The binder covers a surface of the Escherichia universal stress protein made up of a largely hydrophobic strand near the end of the chain, the helices flanking it and a few nearby loops.

Target sequence: MIYKNIAVAVAGQDDDTILINKARALAEQNDAYLTIIHIDDINEKMGHGIYMPSCEDVIYGIRTHNREHIQKLASDICNKKLKIRIVPGEMPLSLVKVVNEEQCDLLICGHHQSFIHKLLPSCRELINSLSVNILVIPLP

Starting minibinder, 67 residues: SELVILFHRRDDIPAIARVAASHLGRDPREVERAIEEAVREAGASSPGRFLILFDTDRGELRAVTVN

The binder's first strand pairs with that target strand, while its first helix lies across the target's Met1, Tyr3 and Leu26. All structures and outcomes here are computed predictions, untested by experiment. Each candidate makes substitutions in the binder and is compared with the best design so far.

How does predicted binding shift, if at all, with His8Pro?

Result: It shifts far downward. The binder's His8, in the loop after the first strand, hydrogen-bonds to the backbone of target Ser131 and Val132 and has a backbone hydrogen bond with Asn133. With proline, no reliable bound arrangement emerges. Its rigid ring and missing amide hydrogen probably suit this bonding pattern poorly.

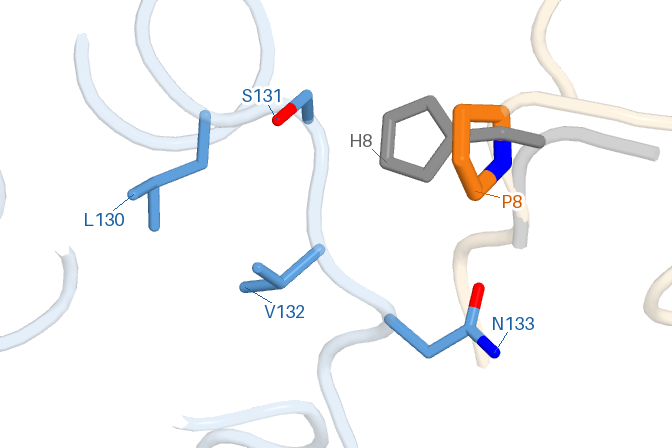
His8Pro beside target Ser131, Val132 and Asn133, with the old side chain gray, the new one orange and target residues blue. Only one of the repeated predictions is pictured each time, with dashes for its possible hydrogen bonds; the description keeps to bonds found in a majority of the models.

Does Leu6Phe with Asp12Phe reduce the binder's predicted hold on the target?

Result: Yes, greatly. Binder Leu6 normally nestles against target Ile127 and Ile134, and Asp12, in the first helix, rests on target Asn133. The candidate cannot be placed with confidence. Either aromatic ring might crowd its site, but their effects cannot be separated.

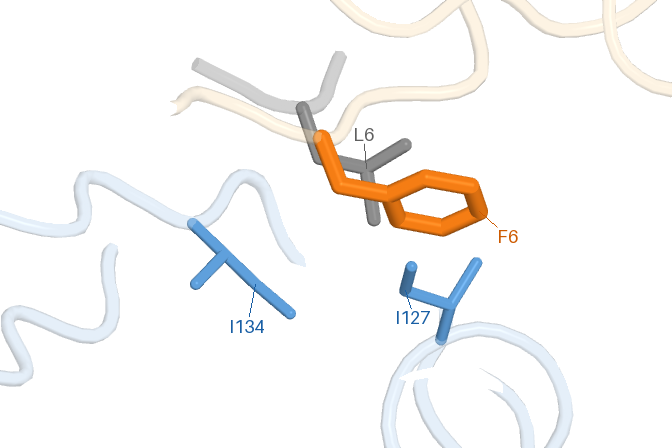
Leu6Phe laid onto the earlier design's pose, near target Ile127 and Ile134.

In which direction does Leu6Glu push modelled binding?

Result: Steeply downward. No dependable complex is predicted. Glutamate would put a charge where leucine meets the target's Ile127 and Ile134, and shedding its water there without a polar partner is likely to be costly.

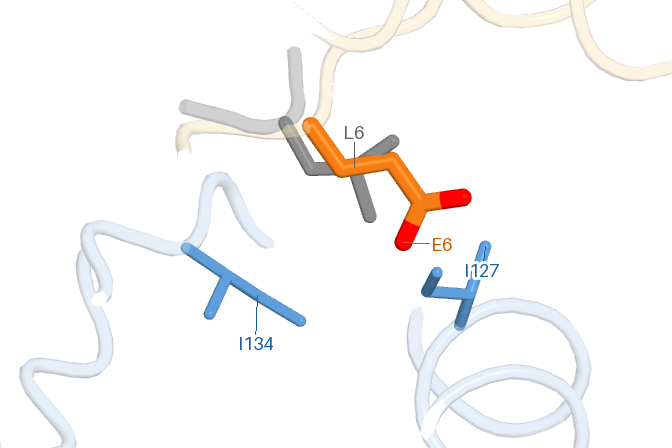
Leu6Glu overlaid on the earlier pose, with target Ile127 and Ile134.

What shift, if any, does Ile16Leu bring to computed binding?

Result: A downward one. Ile16, in the binder's first helix, leans on target Tyr3, whereas leucine touches target Asn133 instead. The side chains are equal in size, so the position of the branch appears to matter for meeting the aromatic ring.

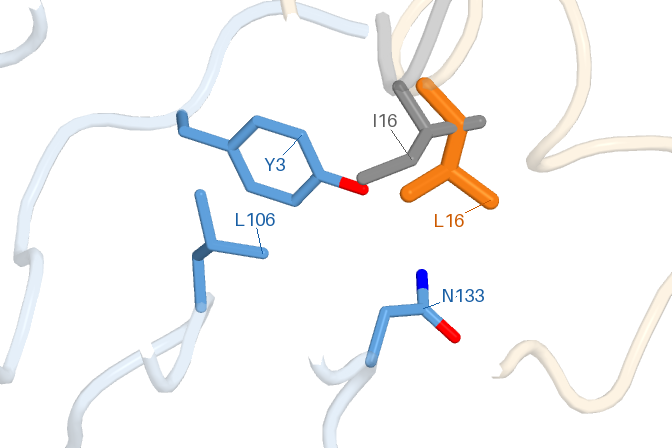
Ile16Leu among target Tyr3, Leu106 and Asn133.

Is the hold expected to weaken when Ser1Asp is combined with Ile16Trp?

Result: Yes, by a wide margin. Beforehand, binder Ser1 touches target Gln113 and Pro138, and binder Ile16 meets target Tyr3. Afterward, the binder's placement is uncertain. This pair alone cannot tell us whether the new charge or the new bulk is responsible.

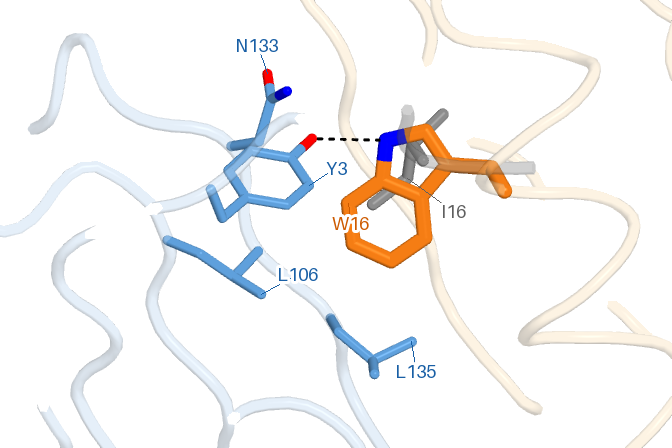
Ile16Trp from the paired substitution, near target Tyr3, Leu106, Asn133 and Leu135.

Which way does Ile16Trp alone push predicted binding?

Result: Far downward. Again no trustworthy pose appears, so tryptophan suffices to do the damage, and the effect of Ser1Asp remains unknown. Together with the leucine candidate, this suggests that the space beside target Tyr3 is selective about both size and shape.

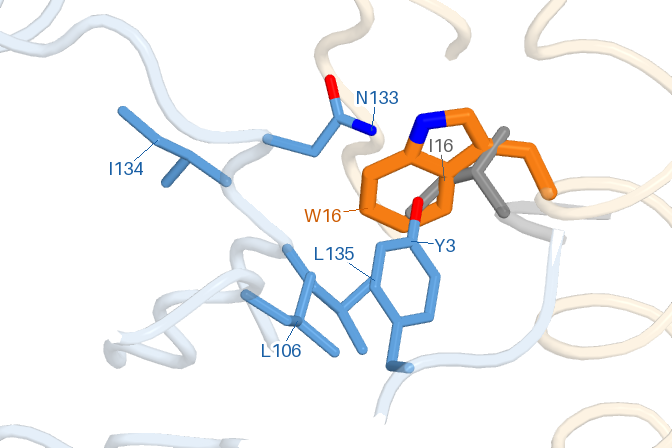
Ile16Trp alone, with target Tyr3, Leu106 and Asn133 through Leu135.

Does His8Gln shift modelled binding, and if so, how?

Result: It shifts upward, and this becomes the best design so far. Glutamine gives up histidine's hydrogen bonds and only grazes target Asn133. Elsewhere, binder Ile16 gains a backbone hydrogen bond with target Tyr3, and binder Arg49 bonds to the backbone of target Val132 while losing its packing on Ile127 and its bond to Asn128. The local contacts do not explain the gain, though glutamine, unlike proline, keeps an ordinary backbone that may let the interface resettle.

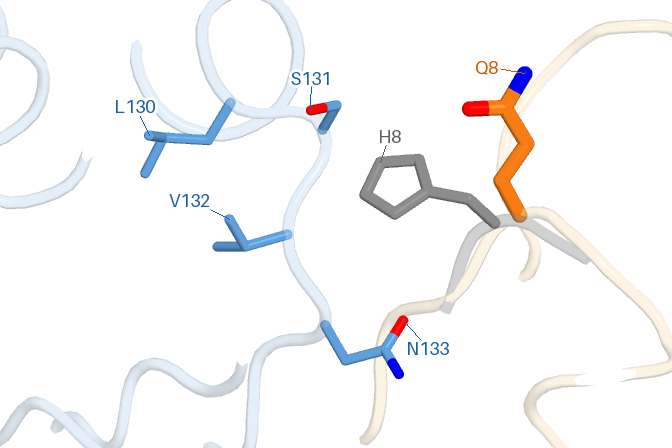
His8Gln beside the target loop from Leu130 to Asn133.

Do Leu3Ile and Val4Lys together loosen the computed hold?

Result: Yes, severely. In the binder's first strand, Leu3 lies against target Leu135, Ile137 and Pro138, while Val4 touches target Phe115 and pairs backbones with Val136. The candidate finds no convincing docked position. A charge among nonpolar neighbors is a plausible cause, but altered branching at position 3 may contribute.

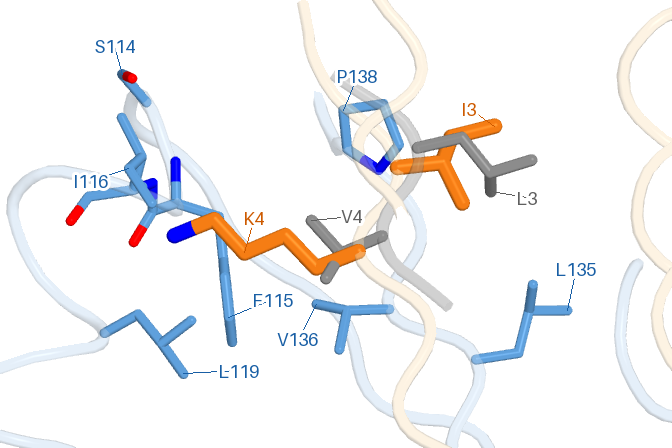
Leu3Ile and Val4Lys laid onto the earlier pose, near target Phe115, Leu135, Val136 and Pro138.

In which direction is Asn67His expected to move binding?

Result: Downward. The binder's last residue hardly reaches target Asn128 in either form. Binder Arg49 regains packing on target Ile127, while binder Ile16 loses its backbone bond with target Tyr3. Any cause seems indirect, since contacts at position 67 offer no explanation.

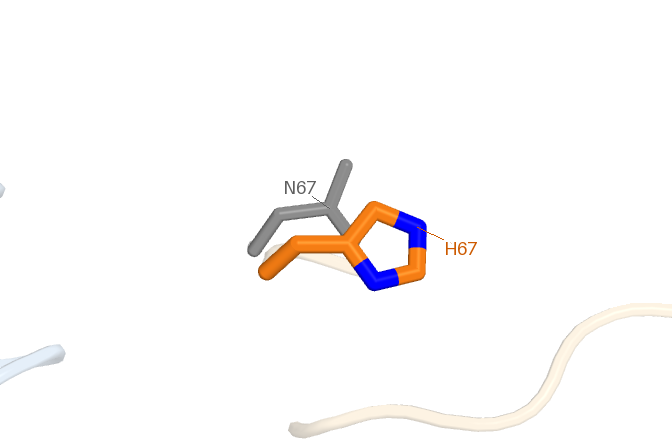
Asn67His, with no target residue close enough to be drawn.

How, if at all, does Asp12Ser shift predicted binding?

Result: It shifts downward. Serine forms a hydrogen bond to target Asn133, where aspartate simply packed. Binder Arg49 meanwhile trades its bond to the backbone of target Val132 for contact with Ile127. A new hydrogen bond need not be a net gain, perhaps because it must replace bonds to water.

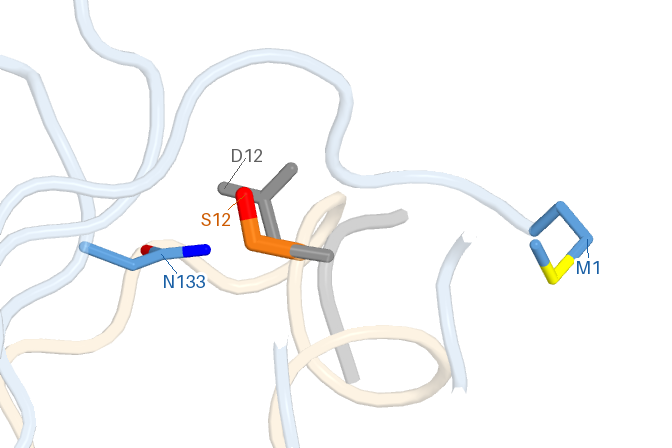
Asp12Ser near target Met1 and Asn133.

Does His23Val reduce the modelled grip on the target?

Result: No, the predicted grip becomes firmer, and Val23 is carried forward with Gln8. In the binder's first helix, histidine touches target Lys22 and Ile137. Valine keeps Ile137 and exchanges Lys22 for Leu26. A compact nonpolar side chain probably suits these hydrophobic neighbors better, even though binder Arg18 loses its bond to the backbone of target Met1.

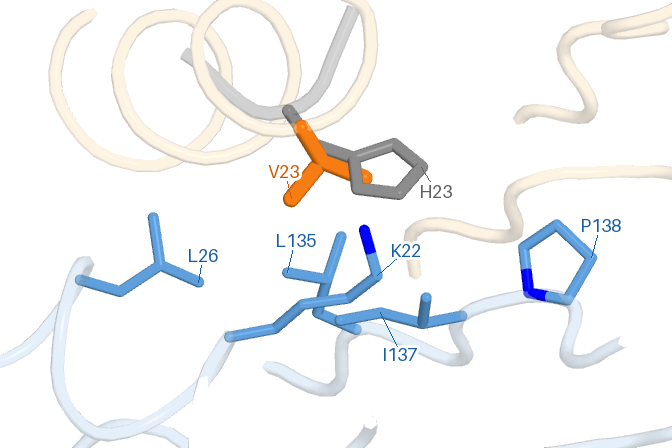
His23Val among target Lys22, Leu26 and Ile137.

Where does Ser22Asp push computed binding?

Result: Downward. Binder Ser22 hydrogen-bonds to target Gln29, whereas aspartate sits against target Leu26. Binder Val23 loses its own contact with that leucine, and the backbone bond between binder Ile16 and target Tyr3 disappears. The charged group seems to sacrifice a polar pairing and disturb the hydrophobic patch next door.

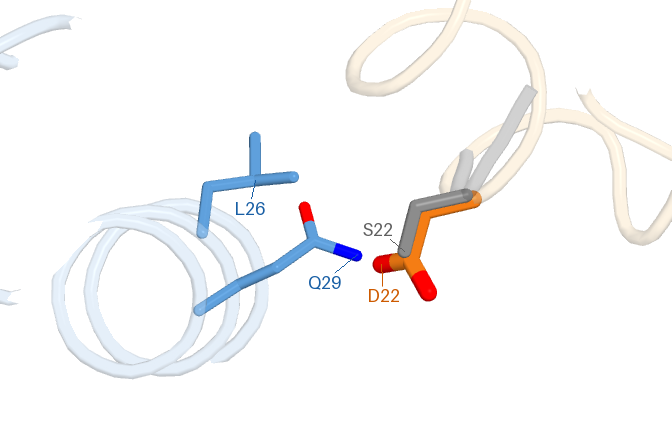
Ser22Asp beside target Leu26 and Gln29.

What shift in binding, if any, is predicted for Leu3Glu?

Result: A large downward shift. Glutamate retains contact with target Pro138 but loses Leu135 and Ile137. Binder Glu2 also loses its backbone bond to target His111, and binder Ser1 and Asp12 lose packing. Gains at binder Ile5 and Gln8 evidently do not compensate. As at position 6, a carboxylate looks poorly matched to the target's oily surface.

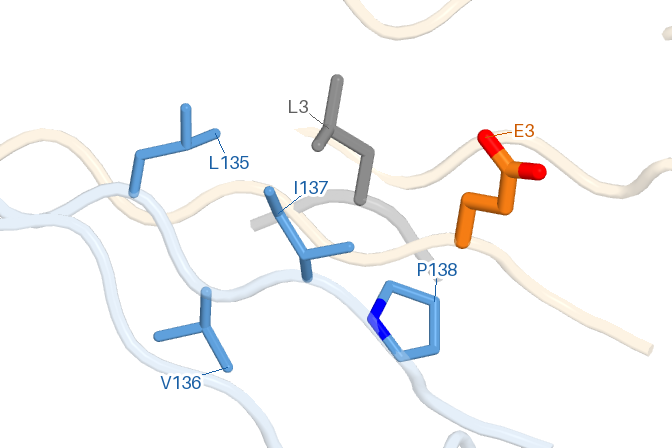
Leu3Glu against the target strand from Leu135 to Pro138.

Does Glu2Asp lessen the expected hold?

Result: No, it is about the same, and Glu2 stays. Both residues make the backbone hydrogen bond with target His111, which may be why shortening the side chain matters little. New contacts elsewhere, including binder Phe7 with target Asn133 and binder Leu51 with target Leu120, bring no clear benefit.

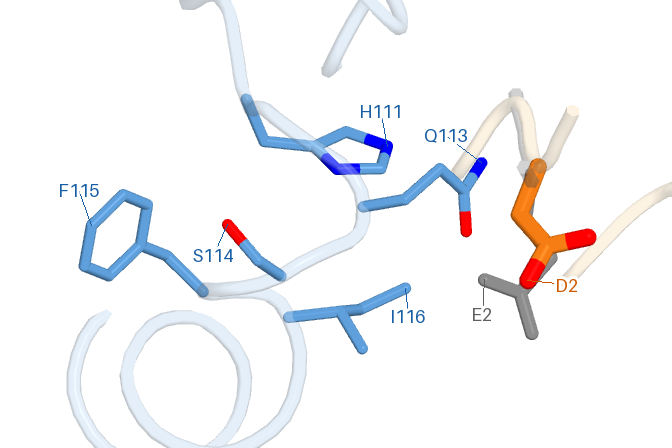
Glu2Asp near target His111 and Gln113 through Ile116.

In which direction do Phe7Leu and Leu53Ile together push modelled binding?

Result: Upward, and both are kept. Binder position 7, in the first strand, only brushes the target before and after. Position 53, in the second strand, keeps target Ile116 but lets go of Phe115. Elsewhere, binder Glu2 reaches target Ile116, binder Leu6 reaches target Leu126, and binder Gln8 bonds to the backbone of target Ile127. Binder Leu3 loses target Ile137, and Ile16 its backbone bond with target Tyr3. The binder may sit more snugly against the target's helical residues, but neither substitution can be credited alone.

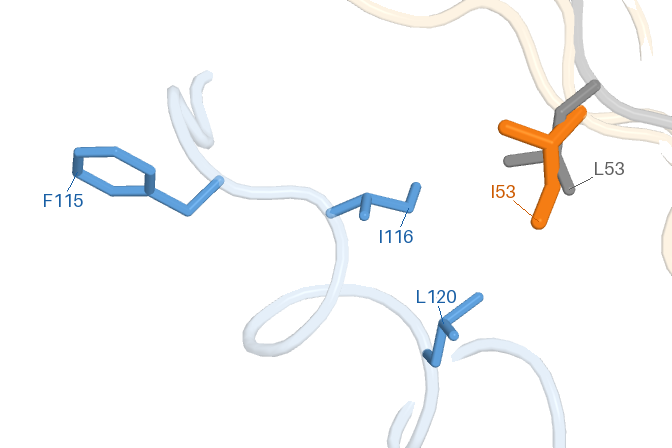
Leu53Ile beside target Phe115, Ile116 and Leu120.

How does computed binding shift, if at all, with Leu7Ala?

Result: It shifts downward, so Leu7 stays. Neither side chain has much direct contact, yet binder Leu6 loses target Cys123 and Leu126, and binder Gln8 loses its bond to target Ile127. Binder Leu3 and Ile5 regain some packing on the target strand. Leucine at position 7 may therefore help by positioning its neighbors.

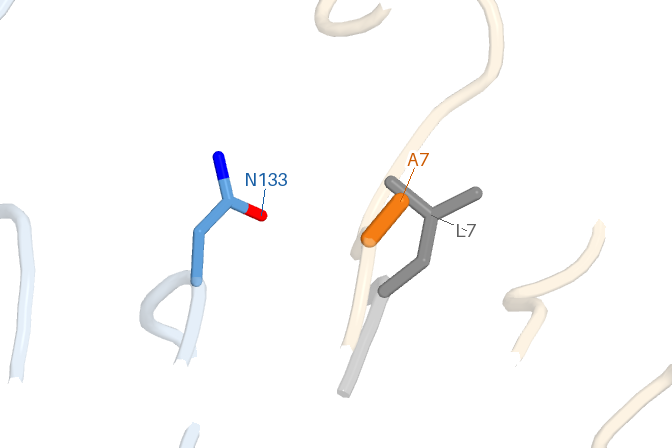
Leu7Ala near target Asn133.

The best design overall carries His8Gln, His23Val, Phe7Leu and Leu53Ile. It is predicted to bind far better than the starting design, with a confidently modelled interface.

Final sequence: SELVILLQRRDDIPAIARVAASVLGRDPREVERAIEEAVREAGASSPGRFLIIFDTDRGELRAVTVN

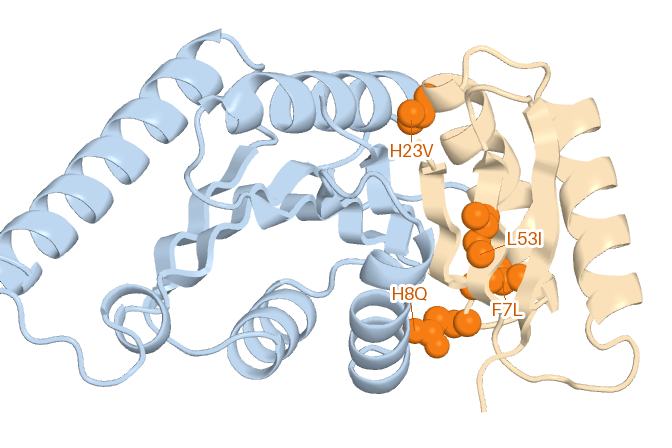
The final complex, with the target pale blue, the binder pale orange and side chains that differ from the start as orange spheres.

For this target, the predictions favor a binder strand whose Val4 and Leu6 pair backbones with target Val136 and Ile134. Its packing side chains should be nonpolar, with Leu3 on target Leu135 and Leu6 among target Cys123, Leu126 and Ile127. Leucine is preferred to alanine at binder position 7, and glutamine to histidine at position 8, where it ends up bonding to the target's backbone. On the second strand, binder Leu51 and Ile53 cover target Cys123 and Ile116.

Along the binder's helix, the predictions favor compact hydrophobic residues: Ile16 and Val19 on target Tyr3, and Val23 against target Leu26 and Ile137. Polar partners border them, binder Asp12 with target Asn133 and binder Ser22 with target Gln29. The changes to avoid in the binder are glutamate at 3 or 6, proline at 8 and tryptophan at 16, with smaller predicted penalties for serine at 12, leucine at 16, aspartate at 22 and histidine at 67.